Biochemist: The target is an LXG domain-containing protein from Listeriaceae, possibly just one domain of it.

Target sequence: MTNAIKESAYAAKAVKTLTGEHQQKEIAIDNHITQALVSQQANGKRKVSKQVAKSYMDNYNNAEVSFRLLREFSGGLLPCILEKVDKHQMSLLHHFSREATEAVESVKQSLDTFASPTAKISTEQRQTVVNVMREMLDASAIINTTLAIMSEGYNIDLKSQVLEREKFWEKSGWI

Starting 64-residue minibinder: LTIRPDPEKGIVYITTNSGKEYPSLIPFDEDLNSDEDFKKEVLEFGKERLSEKDYEELKRIVLS

This is the structural model for those sequences.
Amino acid sequence: MTNAIKESAYAAKAVKTLTGEHQQKEIAIDNHITQALVSQQANGKRKVSKQVAKSYMDNYNNAEVSFRLLREFSGGLLPCILEKVDKHQMSLLHHFSREATEAVESVKQSLDTFASPTAKISTEQRQTVVNVMREMLDASAIINTTLAIMSEGYNIDLKSQVLEREKFWEKSGWI
Amino acid sequence: LTIRPDPEKGIVYITTNSGKEYPSLIPFDEDLNSDEDFKKEVLEFGKERLSEKDYEELKRIVLS
């Protein structure tokens, strides 16, 4: 099997999610590709090109699909969707609350490090920065997972919410 | 039958003699794309979407 496993299975799982919600023939027509290609992508036998990935994200506006495709193209920089967590919305929100608290506490325990100029930290302080970044990554992963699950479960268009928040960020002077 | 590429969108428009237009999004692998890969993808799309008559014409154009 010379599929996407070498590079990442994220795109294959994104397409498999699509095939669970739409017929492969429908996906092929919507995106101007062959049904054979859709099947091969879902089974991990073909890569998802940037052009096809953009078409999938534009046509379906599915947050889980989009996060998985973006992680593929960032080379894994975007934190993953957490596969083995309890996906009930209350469980996700409790998990988020715990991770957010841990991230905040790690910052509070590290104020001396962050008060120092970035070029003047010790090796030990550098490890402190790494640990804070890791706590923030843990929170980020649960945030994205929760947003994807809530978007689908409540039928709330996540992209529309991002665009509305961008208006607020502009008004607040943050962007 | 005519073939009109749109490189900006990555789409090739195939228009049959009846005037029907078929947009084809070419699924290039950025690392391995070639003229042969392009021809293969266009023909596979055409085989799936076009009549037998129009597909044979597409083959003549693409493989010439």

Where is the site?

Structural biologist: It spans target helices and loops around His32 and Arg46, met by the binder's third strand, a loop and its first helix. All structures and binding outcomes here are computational estimates, not measurements.

Biochemist: The first mutant combines p.Gly10His and p.Pro27Gln. Binder Gly10 has no steady contact, while loop Pro27 rests on target Leu37. Is predicted binding tighter or looser?

Structural biologist: Neither, so the starting design remains the current lead. His10 touches target Gln51, and Gln27 adds packing and hydrogen bonds, without evident net benefit.

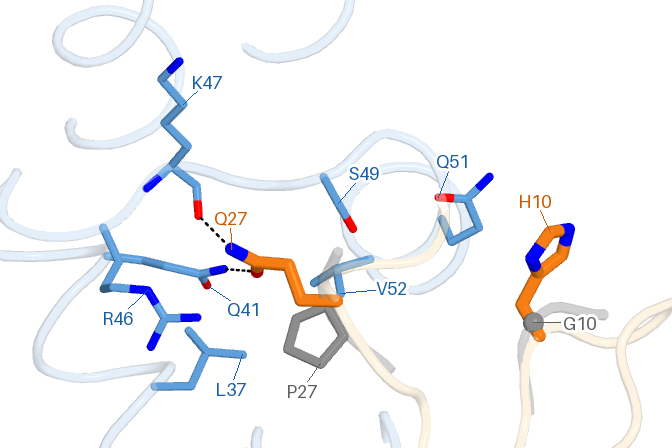
Changes p.Pro27Gln and p.Gly10His near target Leu37, Gln41 and Gln51, with old side chains gray, new ones orange and target residues blue. Only one of the repeated predictions is pictured each time, with dashes for its possible hydrogen bonds; a bond that most other predictions lack is treated as absent in the text.

Biochemist: Strand residues Pro23 and Leu25 touch target His32, with Leu25 also against Ile33, Gln51 and Val52. Do p.Pro23His and p.Leu25Trp hold the modelled target more firmly?

Structural biologist: No, far less firmly, the prediction says. No reliable pose emerges; the larger rings may crowd the strand.

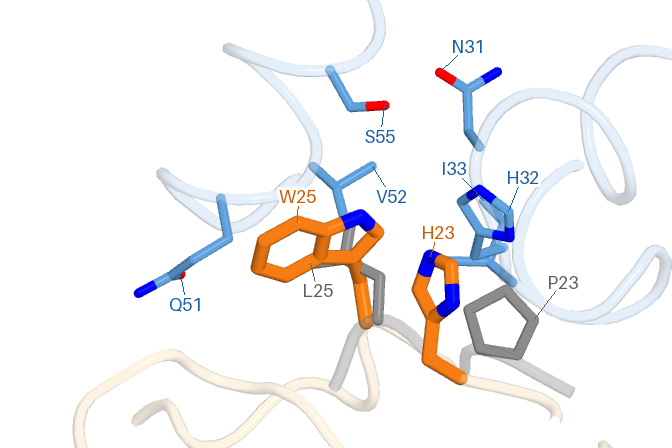
Changes p.Leu25Trp and p.Pro23His near target His32 and Val52.

Biochemist: Binder Ser24 grazes target His32, and Pro27 meets target Leu37. After p.Ser24Phe and p.Pro27Gln, how well should it bind?

Structural biologist: Better, by prediction, and both changes carry forward. Phe24 lies against target Ile33 and Thr34, while Gln27 hydrogen-bonds to target Gln41 and the Lys47 and Ser49 backbones. Since Gln27 brings no gain alongside His10, nonpolar burial by Phe24 may matter, though neither change is isolated.

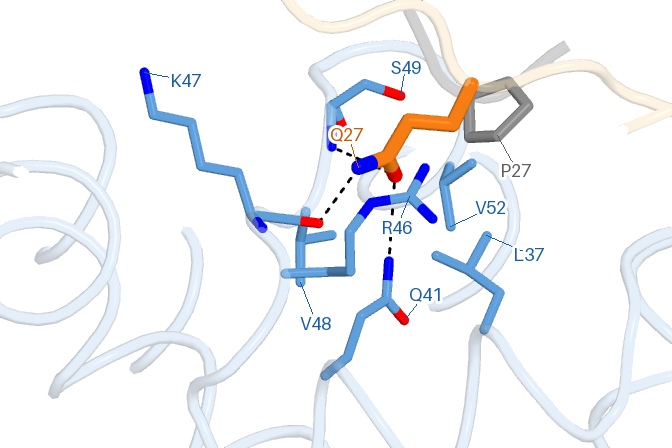
Change p.Pro27Gln near target Gln41, Lys47 and Ser49.

Biochemist: On the binder helix, Glu44 touches target Thr34 and Ala36; Arg49 touches target Ile29 and hydrogen-bonds to the Ala28 and Ile33 backbones. Do p.Glu44Tyr and p.Arg49Ile favor predicted complex formation?

Structural biologist: They strongly disfavor it, leaving no dependable pose. Isoleucine's side chain cannot donate those hydrogen bonds, which may contribute.

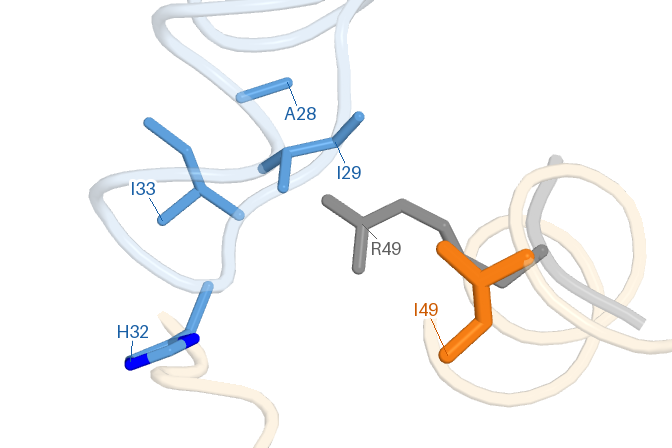
Change p.Arg49Ile near target Ala28, Ile29 and Ile33.

Biochemist: Binder Leu25 sits against target His32, Gln51 and Val52. Would p.Leu25Trp alone improve our hit?

Structural biologist: No, a large predicted setback. The backbone hydrogen bond to target His32 survives, but Val52 contact disappears, suggesting the indole cannot fit where leucine does.

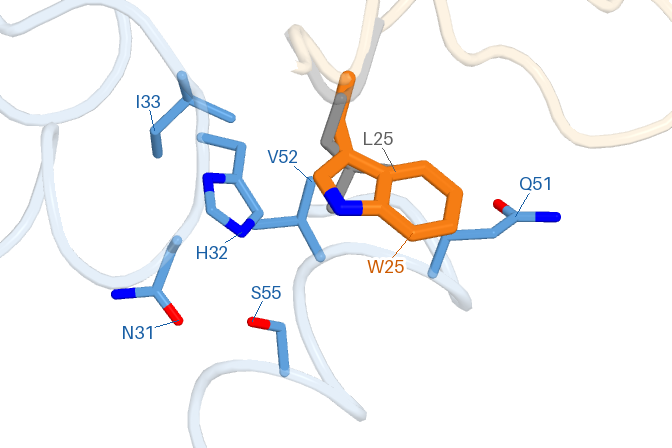
Change p.Leu25Trp near target His32, Gln51 and Val52.

Biochemist: Binder loop residue Leu32 only brushes target Arg46. Is p.Leu32Ala expected to bind more strongly?

Structural biologist: No, it is predicted to be weaker. Ala32 has no steady contact, and Gln27 loses its bonds to target Gln41 and Lys47. Leucine may support the loop's shape.

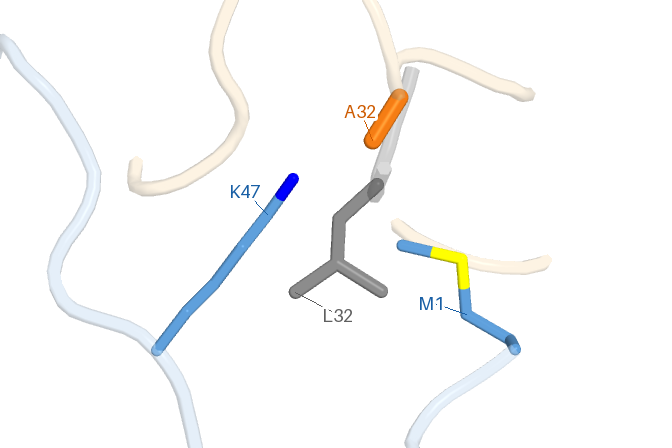
Change p.Leu32Ala near target Met1 and Lys47, with the old binder overlaid on the new pose.

Biochemist: Binder helix residue Asp35 has no steady target contact. Is p.Asp35Glu modelled as tighter or looser than the current lead?

Structural biologist: Tighter in the model, and it is kept. Glu35 has no steady contact either, so contacts don't explain this; glutamate's greater helix propensity might.

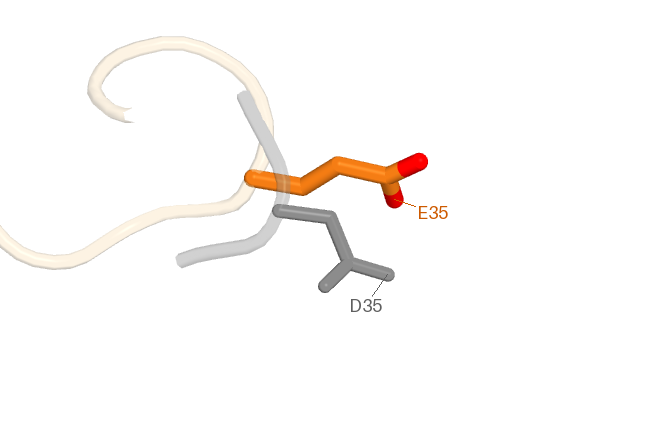
Change p.Asp35Glu, with no target residue close enough to draw.

Biochemist: Binder Arg49 bonds to the target backbone and touches target Ile29. Should p.Arg49Tyr hold the target more firmly?

Structural biologist: No, less firmly, by prediction. Tyrosine keeps the bonds to target Ala28 and Ile33 but loses Ile29, so arginine's flexible chain or charge probably matters too.

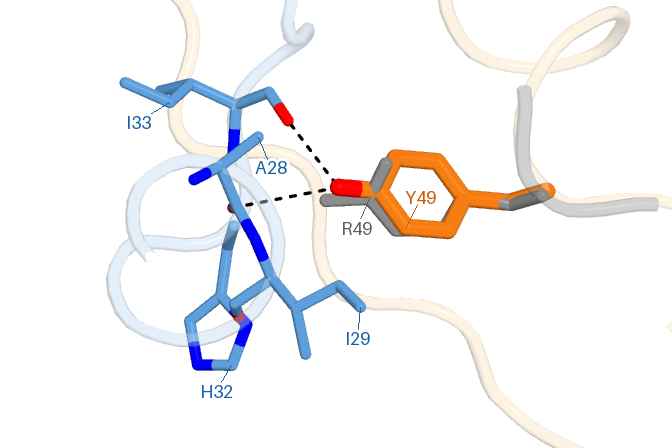
Change p.Arg49Tyr near target Ala28, Ile29 and Ile33.

Biochemist: Binder Gln27 bonds to target Gln41, Lys47 and Ser49, and Glu41 forms a salt bridge with target Arg46. How is binding after p.Gln27Tyr and p.Glu41His?

Structural biologist: Predicted to be much poorer. Tyr27 has just a backbone bond to target Ser49 and contact with Gln51; His41 hardly reaches target Arg46. Both polar losses could contribute.

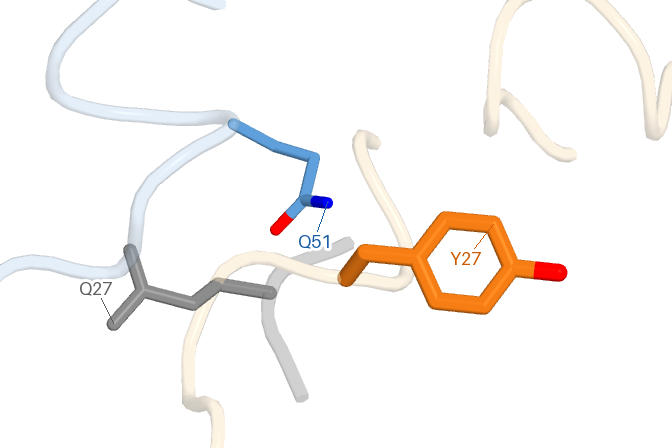
Change p.Gln27Tyr near target Gln51, with the old binder overlaid on the new pose.

Biochemist: Binder Leu25 meets target His32, Gln51 and Val52, and Leu32 now leans on target Arg46. Do p.Leu25Ser and p.Leu32Glu favor the complex?

Structural biologist: It is computed to be strongly disfavored. Ser25 bonds to the target Asn31 backbone and Glu32 pairs with target Lys47, but position 25 loses Gln51 and Val52. New polar contacts apparently cannot replace the leucines' packing.

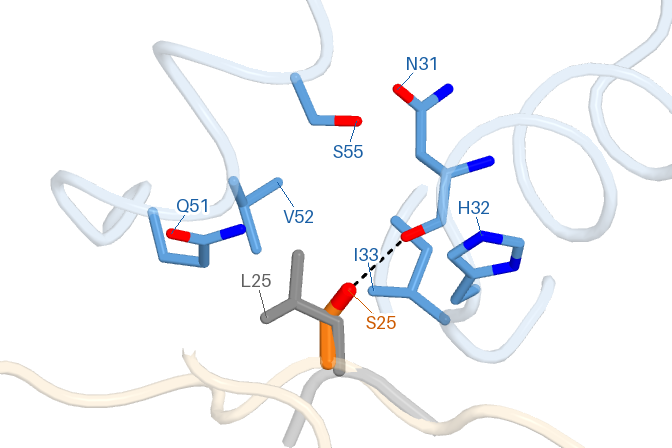
Change p.Leu25Ser near target Asn31, His32 and Val52.

Biochemist: Binder Glu41 pairs with target Arg46, while Glu48 bonds to the target Gln35 and Ala36 backbones. Would p.Glu41Phe with p.Glu48Trp improve our hit?

Structural biologist: No, a major predicted setback. Trp48 spreads onto target Ala28, Ile29 and Ile33, but the salt bridge and those hydrogen bonds vanish, probably outweighing the added packing.

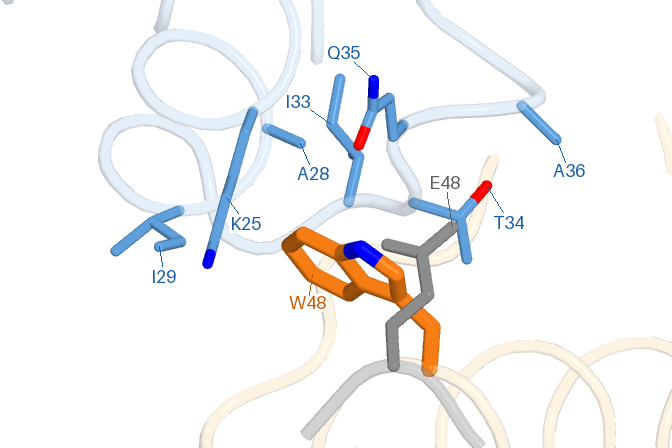
Change p.Glu48Trp near target Ile29, Thr34 and Gln35.

Biochemist: Pro5, in the binder's first strand, lacks steady contact; Glu44 touches target Thr34 and Ala36. Should p.Pro5Phe with p.Glu44Gln bind more strongly?

Structural biologist: Yes, it is predicted stronger and becomes the current lead. Contacts at both positions are unchanged, so they offer no explanation. Phe5 might stabilize the strand, or Gln44 ease repulsion among the helix's glutamates.

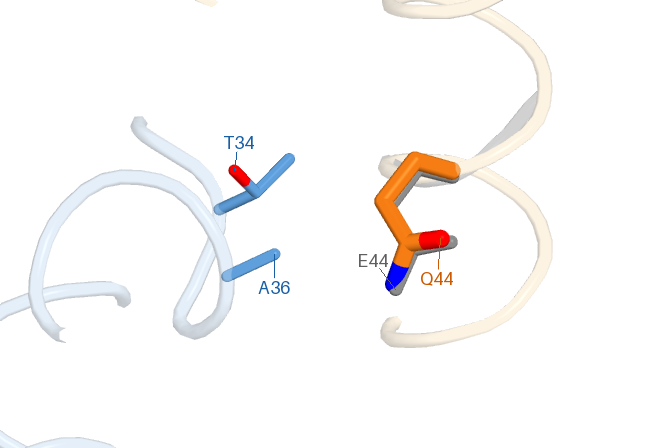
Change p.Glu44Gln near target Thr34 and Ala36.

Biochemist: Binder Leu25 reaches target Val52, and Arg49 bonds to target Ala28 and Ile33. Is p.Leu25Lys with p.Arg49Leu expected to be tighter or looser?

Structural biologist: Far looser, as modelled. Lys25 bonds to target Ser55 but leaves Val52, and Leu49 merely skims target Ile29. A charge in leucine's place and the lost arginine bonds may both cost.

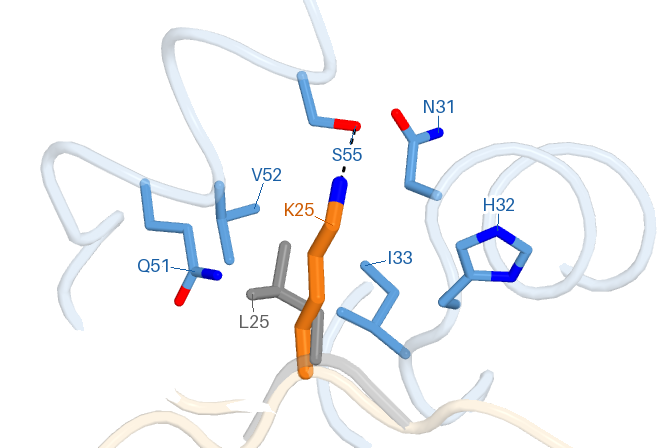
Change p.Leu25Lys near target Val52 and Ser55.

Biochemist: Binder Gln27 bonds to target Gln41 and the Arg46 to Ser49 loop; Phe45 rests on target Thr34. Should p.Gln27Ser with p.Phe45Tyr hold more firmly?

Structural biologist: No, the predicted hold is weaker. Tyr45 keeps target Thr34, whereas Ser27 makes only glancing contacts, probably being too short for glutamine's network.

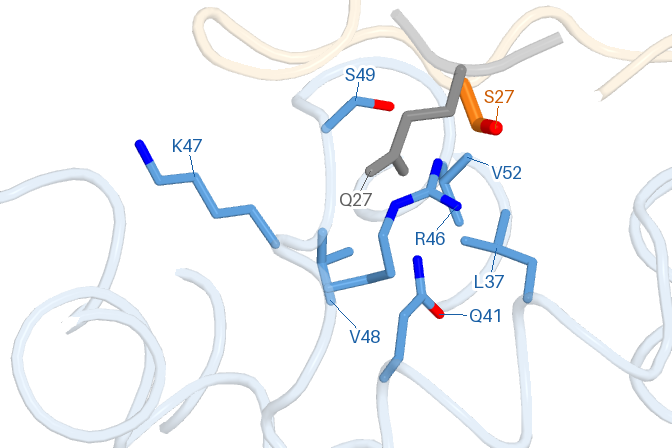
Change p.Gln27Ser near target Leu37, Gln41 and Ser49.

Biochemist: Binder Phe24 covers target Ile33 and Thr34, and Asp31 now has no steady partner. How well should it bind after p.Phe24Met and p.Asp31Tyr?

Structural biologist: Less well, by prediction. Tyr31 gains target Arg46, but Met24 only grazes target His32, suggesting that a flat ring suits position 24 better.

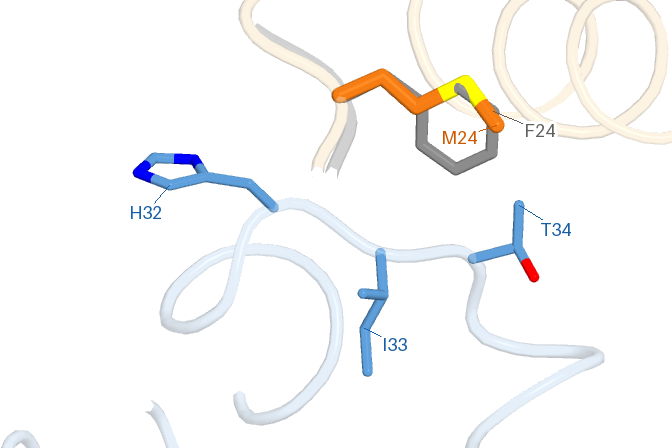
Change p.Phe24Met near target His32, Ile33 and Thr34.

Biochemist: Binder Gln44 touches target Thr34 and Ala36, beside Glu48's bonds to the target backbone. Do p.Gln44Leu and p.Glu48Lys favor complex formation?

Structural biologist: It is predicted to be heavily disfavored, with no trustworthy pose. Lysine cannot accept hydrogen bonds from backbone amides, a plausible cause, though Leu44 may contribute.

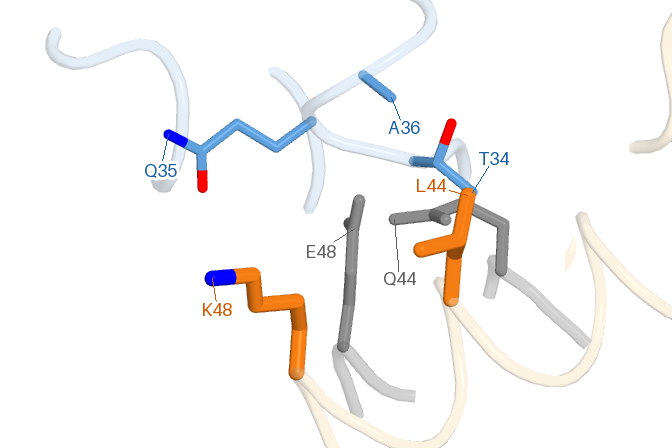
Changes p.Glu48Lys and p.Gln44Leu near target Thr34, Gln35 and Ala36.

Biochemist: Binder Leu25 contacts target His32, Gln51 and Val52, and Leu32 contacts target Arg46. Is p.Leu25Trp with p.Leu32Phe an improvement?

Structural biologist: No, a severe predicted setback. Phe32 retains target Arg46, but Trp25 again misses target Val52, and binder Pro23 and Phe24 lose their packing. Given its effect alone, tryptophan is the likely cause.

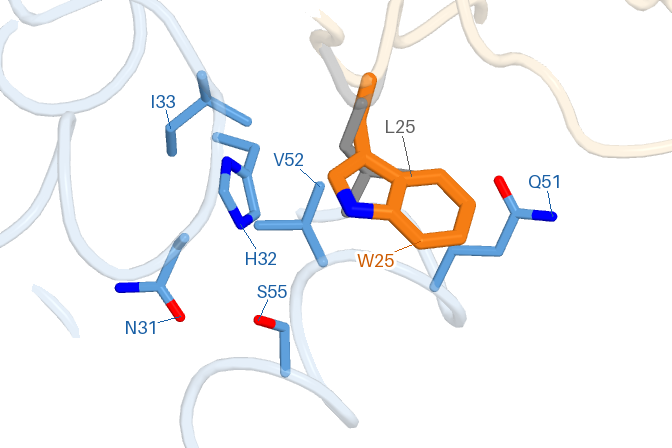
Change p.Leu25Trp near target His32, Gln51 and Val52.

Biochemist: With binder Leu32 against target Arg46 and Glu48 bonded to target Gln35 and Ala36, should p.Leu32Phe plus p.Glu48Met bind more strongly?

Structural biologist: No, predicted binding is weaker. Phe32 keeps its contact, but Met48 shifts to target Lys25, Ala28 and Ile29. Both it and binder Arg49 now lack bonds to the target backbone, which probably loosens the helix.

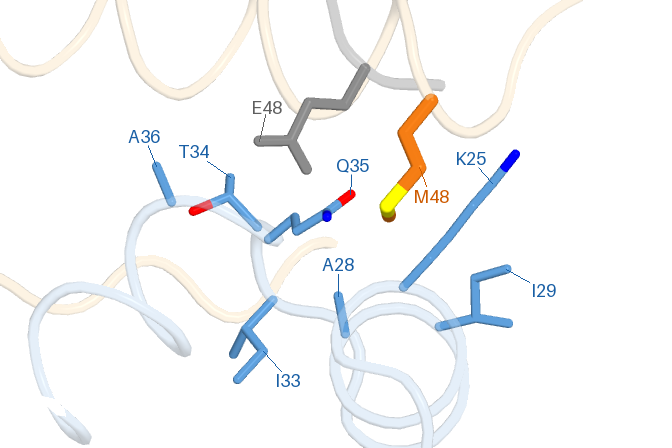
Change p.Glu48Met near target Lys25, Ala28 and Ile29.

Biochemist: Which design is best overall?

Structural biologist: The one carrying p.Pro5Phe, p.Ser24Phe, p.Pro27Gln, p.Asp35Glu and p.Glu44Gln. It is predicted to bind far better than the start, with a confidently modelled interface.

Final sequence: LTIRFDPEKGIVYITTNSGKEYPFLIQFDEDLNSEEDFKKEVLQFGKERLSEKDYEELKRIVLS

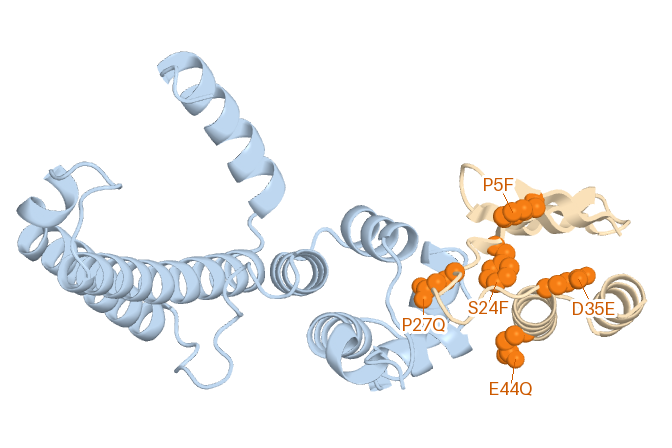
The final complex, with the target pale blue, the binder pale orange and side chains differing from the start as orange spheres.

Biochemist: What does this target want from a binder?

Structural biologist: The predictions favor a strand paired with the target His32 backbone, with an aromatic ring at binder position 24 over target Ile33 and Thr34, and leucine at 25 reaching target Val52. In the binder loop, they favor glutamine at 27 for hydrogen bonding and leucine at 32, with acidic Asp29 and the helix's Glu41 pairing with target Arg46. On that helix, Glu48 and Arg49 suit exposed target backbone. Binder Glu35, and Phe5 together with Gln44, help without new contacts.

They disfavor tryptophan at binder position 25, alanine at 32 and tyrosine at 49. Combined changes also caution against polar residues at 25 and against trading the polar contacts at 27, 41, 48 and 49 for nonpolar bulk.